# Minibinder against a 2',5' RNA ligase family protein from Pseudomonadota

The most distinctive residue of this site is a histidine from one of the two H-x-T motifs that mark the 2',5' RNA ligase family. The binder described here, a 63-residue minibinder, sits over that histidine and the strands and loops around it. None of these proteins has been made or tested: the structures are computed, and every effect on binding is a prediction.

Target, a 2',5' RNA ligase family protein: MITNIFLAALPSHDNRMTIAQKILACETRRSPLAKIQWTHTQDFHLTLGFIPNVEENDLRKIALDLSSVSQNAPFMANVEEIKIYGTAIVLRCEPYHRFLSIHKKMNQKLHEGSLNRYQFDVKKRYDAHMTIGRIRNVKALNPLHMQQLLSLIQEQFRGYSFLIQQGALMRRIAENAVPSYQTIQLYRFTG

Starting binder: SDDDPFSEEAERELVEIIAILAERLIDILENGGGSPEEIEAYIVFLASLRDNLAYMRRMRRRR

The histidine is the target's H129. Close by are Y85 and A88 on strands, the basic loop residues K123, K124 and R125, and a helix carrying P143, M146 and Q147. The binder meets them with an acidic N-terminal loop, two helices and an arginine-rich C-terminal tail. A mutation is written R63->Q, and each mutant was compared with the incumbent, the best design so far.

## The C-terminal tail and the G86 edge

The first mutant carried R63->Q, in the binder's tail. Its predicted affinity was about level with the starting design, which stayed the incumbent. R63 had only grazed the target's K123. Q63 lay against K123 and K124, and its side chain hydrogen-bonded to the backbone of K123. An arginine facing lysines has little to offer, so losing it probably cost little.

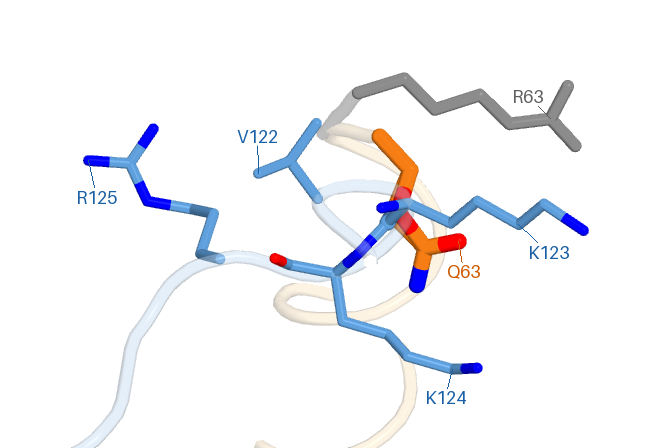
R63->Q on the binder, with the old side chain in gray, the new one in orange and the target's V122, K123, K124 and R125 in blue. Throughout, dashed lines are the polar contacts of just the one model drawn; the text counts only contacts that most of the models share.

The next mutant paired L14->K on helix 1 with R62->D in the tail. It was predicted to bind less well, and the incumbent stayed. L14 had rested on the target's G86. K14 still did, and added a side-chain hydrogen bond to the backbone of I84. D62 made no lasting contact, despite the lysines nearby, and the binder's M56 lost its place against Y85. A charged side chain may suit the spot beside G86 poorly, but the pair doesn't show which mutation did the harm.

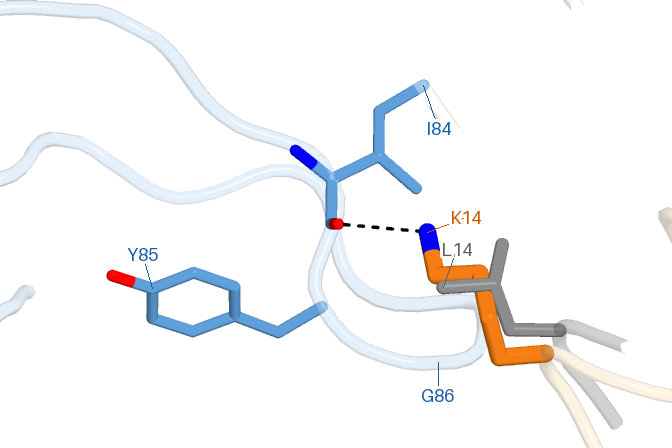
L14->K on the binder, beside the target's I84, Y85 and G86.

## Helix 1 and the K139–L141 turn

R24->L, a single mutation on helix 1, was predicted to weaken binding severely, so the incumbent was kept. The side chain of R24 had hydrogen-bonded to the backbone of the target's K139 and L141 and lain along K139. For L24 the model gave no reliable placement, so its contacts can't be read. Leucine cannot form those hydrogen bonds, which is the likeliest reason for the drop.

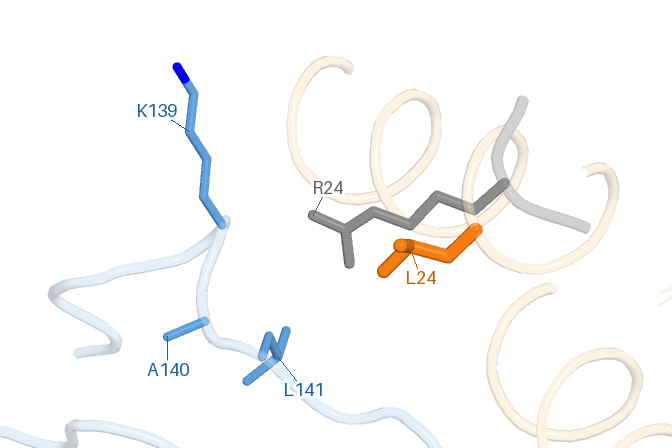
R24->L on the binder, with the target's K139, A140 and L141.

## The N-terminal loop over Y85 and H129

P5->L changed one residue in the binder's N-terminal loop. By the model this mutant was more likely to bind, and it became the new incumbent. P5 had rested on the target's Y85 and H129; L5 kept both and reached A88 as well. The binder's D2 also gained a hydrogen bond to Y181. Leucine's larger, more flexible side chain probably fills this greasy patch better.

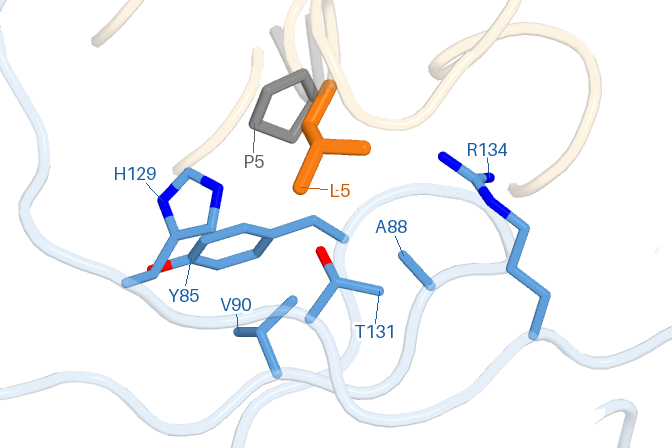
P5->L on the binder, among the target's Y85, A88, V90, H129, T131 and R134.

## Helix 2 against the P143–L150 helix

The following mutant combined F45->V on helix 2 with R62->K in the tail. Predicted affinity fell, and the incumbent stood. F45 had covered the target's I84, P143, M146, Q147 and L150, whereas V45 touched only Q147. K62 settled against K123, which R62 had merely brushed. The smaller side chain at 45 leaves much of that surface bare and is a plausible cause, though the two mutations weren't separated.

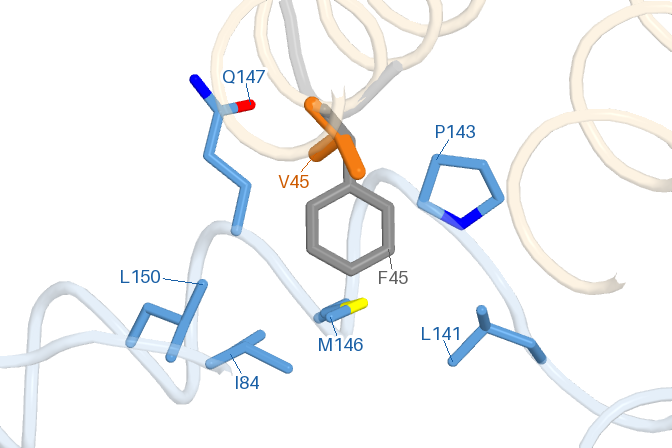
F45->V on the binder, facing the target's I84, L141, P143, M146, Q147 and L150.

Y42->E, also on helix 2, was then joined with R62->Y. The model put this mutant far below the incumbent, which was retained. Y42 had lain on the target's P143, and E42 still touched it; Y62 moved onto R125. Helix 1 even gained contacts, I20 with K139 and R24 with P143. Swapping an aromatic ring for a charge beside a proline may have hurt, but the contacts alone don't account for so large a drop.

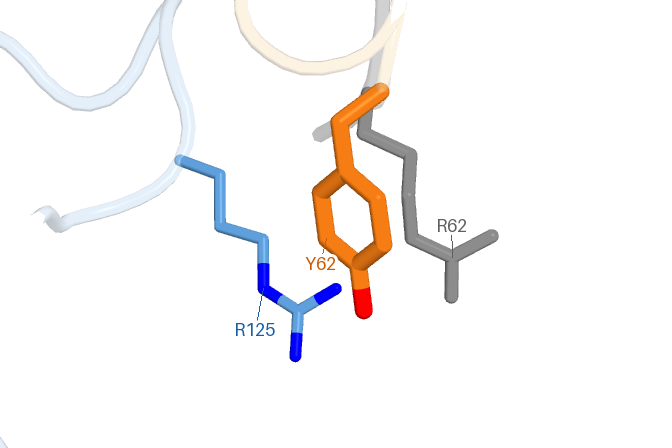
R62->Y on the binder, next to the target's R125.

## Charge beside R134 and Y181

D2->R in the N-terminal loop came together with R24->D on helix 1. The mutant was less likely to bind, by the model, and did not replace the incumbent. D2 had formed a salt bridge with the target's R134, a hydrogen bond to Y181 and a contact with T131. R2 stood close to R134 and R136, with like charges, although it found a salt bridge with E175 and its backbone hydrogen-bonded to R134. D24 lost R24's hydrogen bonds to K139 and L141. Repulsion at position 2 and the lost bonds at 24 could each have contributed.

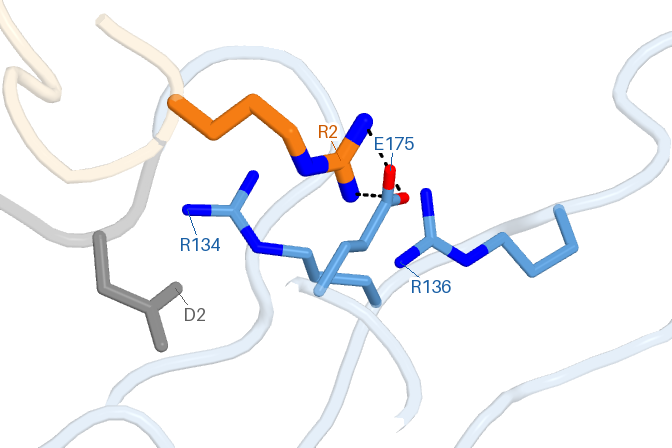
D2->R, with the old binder laid onto the new pose, near the target's R134, R136 and E175.

D3->E, tested alone, made one acidic side chain longer by a single carbon. There was no real change in predicted affinity, and the incumbent remained. Both D3 and E3 lay against the target's F6 and F50. With the same charge and the same neighbors, a level result is unsurprising.

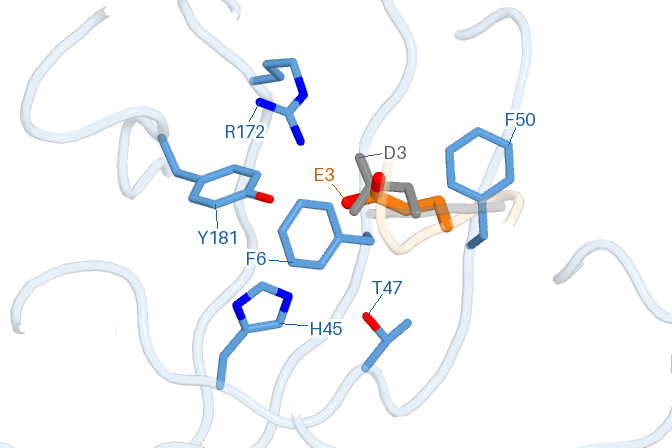
D3->E on the binder, with the target's F6, H45, T47, F50, R172 and Y181.

## Two phenylalanines and the middle of each helix

Next, F6->P in the N-terminal loop was coupled with F45->Y on helix 2. Binding was predicted to be much weaker, leaving the incumbent in place. The binder's F6 had covered the target's Y85, K124 and D127, and P6 held none of them. Nearby, D2 lost its hydrogen bond to Y181, D4 its salt bridge with K124, and L5 its contact with Y85. Y45 kept I84, P143 and M146 and added L141, but gave up Q147 and L150. The wider losses surround position 6, where proline lacks the aromatic ring, yet the share due to each mutation is unknown.

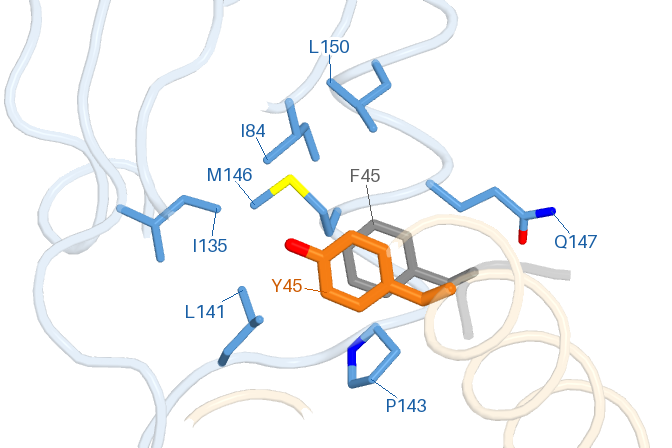
F45->Y on the binder, facing the target's I84, I135, L141, P143, M146, Q147 and L150.

R24->S was combined with V44->A. This mutant was predicted to bind more weakly, so the incumbent carried on. S24 made no lasting contact, where R24 had hydrogen-bonded to the backbone of K139 and L141. V44 had only skimmed Q147, and A44 lost even that. Serine is polar but short, so it probably cannot span the gap; the small change at 44 was not tested by itself.

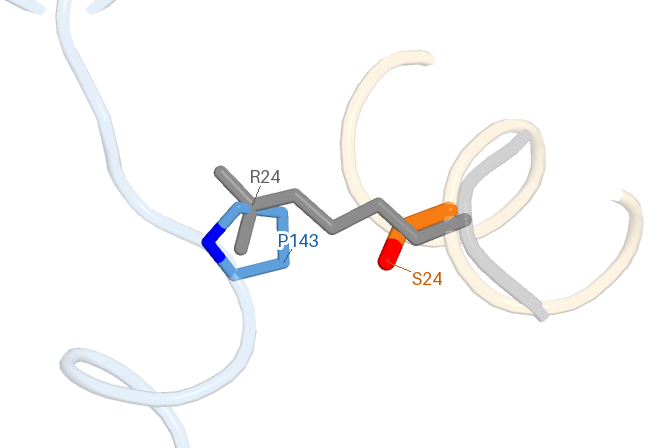
R24->S, with the old binder laid onto the new pose, near the target's P143.

## The tail again, and K83 opposite helix 2

R63->Q returned, now on the incumbent with L5. Predicted affinity again hardly moved, and the incumbent was unchanged. R63 had no settled contact in this background. Q63 touched K123, and its side chain hydrogen-bonded to the backbone of V122. One bond at the loose end of the chain seems to add little.

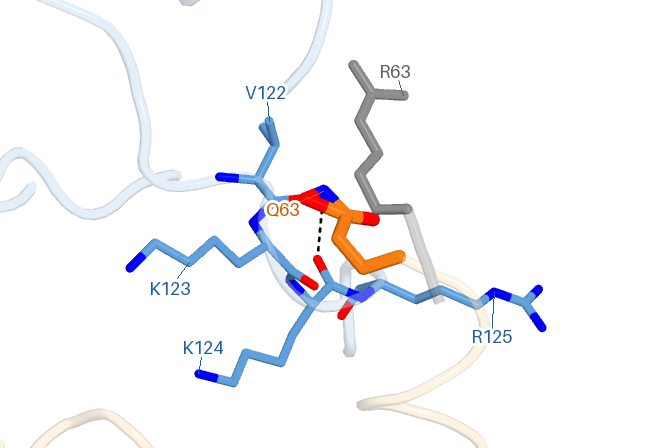
R63->Q on the binder, in the L5 background, with the target's V122, K123, K124 and R125.

D3->E was also tried with N52->D on helix 2. The pair was predicted to strengthen binding and became the new incumbent. N52 had hydrogen-bonded to the target's K83 and to the backbone of I84. D52 kept the bond to I84 and formed a salt bridge with K83. E3 stayed on the target's F6 and F50 and gained a hydrogen bond to Y181, while the binder's E13 reached G86 and Y55 reached K83. Since D3->E alone had made no difference, the new charge pair at K83 is the likelier source, though N52->D was never tried alone.

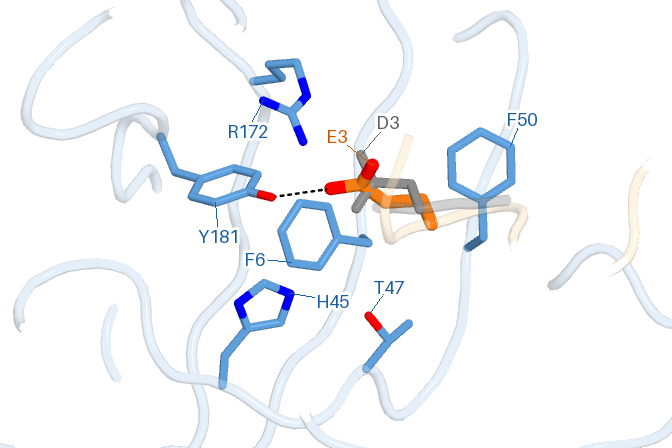
D3->E on the binder, in the mutant that also carries N52->D, with the target's F6, H45, T47, F50, R172 and Y181.

## The start of helix 1, the tail and K83

S7->A was a single mutation in the N-terminal loop. It was predicted to reduce binding sharply, and the incumbent held. S7 had scarcely met the target's K124, while A7 rested on it, and the binder's R61 gained hydrogen bonds to V122 and K123. These contacts look no poorer than before, so they don't explain the result.

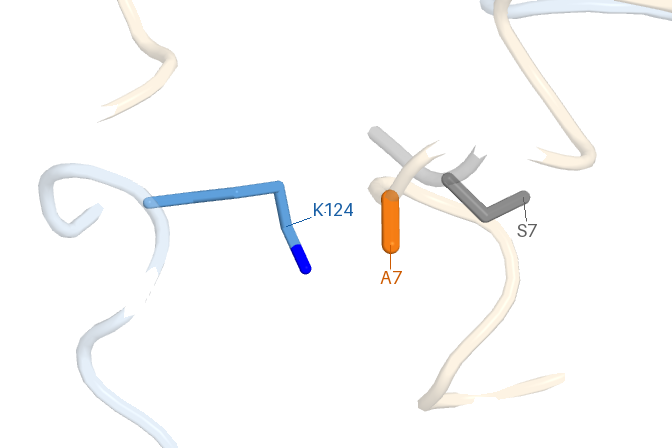
S7->A on the binder, beside the target's K124.

L14->A was then paired with R62->G. The model rated this mutant about equal to the incumbent, which stayed. A14 only grazed G86, where L14 had rested. G62 gave up the side-chain hydrogen bond to the backbone of V122 and the contact with K123. Both sites seem to contribute little, unless one change offset the other.

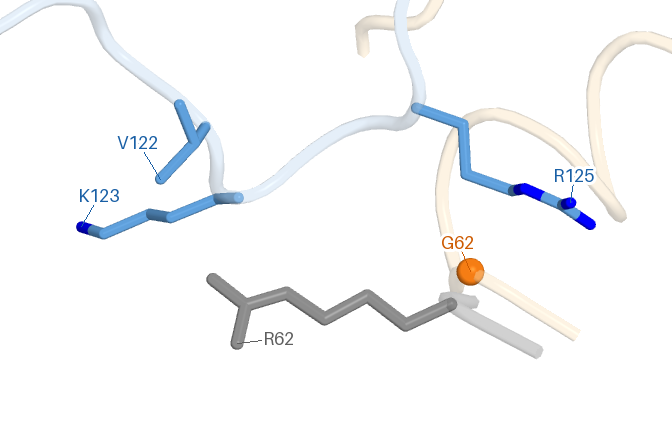
R62->G on the binder, near the target's V122, K123 and R125.

D52->N, which restored the original asparagine, was joined with R62->A. Predicted affinity dropped steeply, and the incumbent was kept. N52 still hydrogen-bonded to K83 and the backbone of I84, but the salt bridge was gone. E13 and L14 came away from G86, and Y55 from K83. A62 lay on R125, without R62's bond to V122. Losing the charge opposite K83 is a reasonable explanation, but R62->A may have played a part.

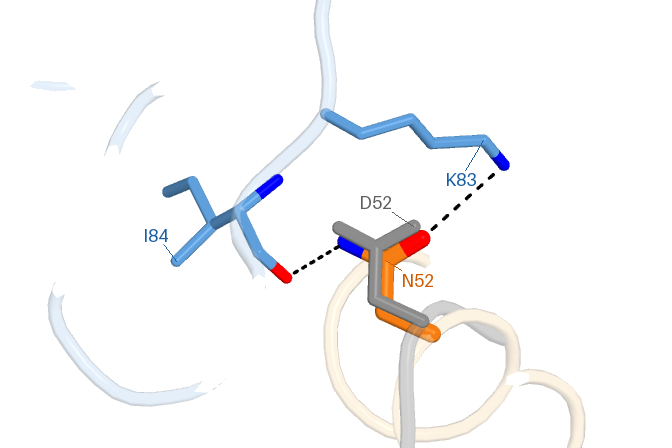
D52->N on the binder, with the target's K83 and I84.

The best design overall was therefore the incumbent carrying D3->E, P5->L and N52->D, predicted to bind far more strongly than the starting binder.

Final binder: SDEDLFSEEAERELVEIIAILAERLIDILENGGGSPEEIEAYIVFLASLRDDLAYMRRMRRRR

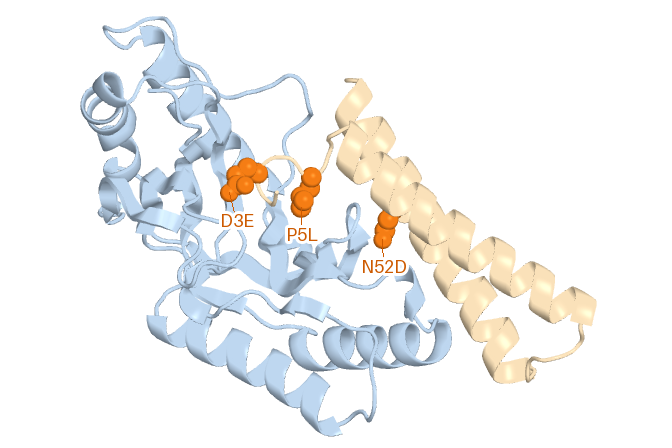
The whole final complex, with the target in pale blue, the binder in pale orange and the side chains that differ from the start as orange spheres.

## What this target wants from a binder

The predictions favor a greasy, flexible side chain over Y85, A88 and H129. Leucine at position 5 is the clearest lesson, because it was tested alone. They also favor an acid at 52, facing K83 and the backbone of I84, though both tests of that position included a second mutation.

Position 24 calls for a side chain long enough to hydrogen-bond with the backbone of K139 and L141. Leucine failed there alone in the model, and serine and aspartate appeared only in weaker pairs. Large aromatics look best at 6, 42 and 45, again judged from pairs. Acids suit the loop near R134 and Y181: either length served at 3, while arginine at 2 came with a loss.

Serine at 7 is worth keeping, for reasons the contacts don't show. Position 63 is tolerant, and 14 may accept alanine. Position 62 is unsettled, since it was never changed alone. The things to avoid are basic residues beside R134, short or greasy replacements at 24, and trimming the surface that covers P143 and M146.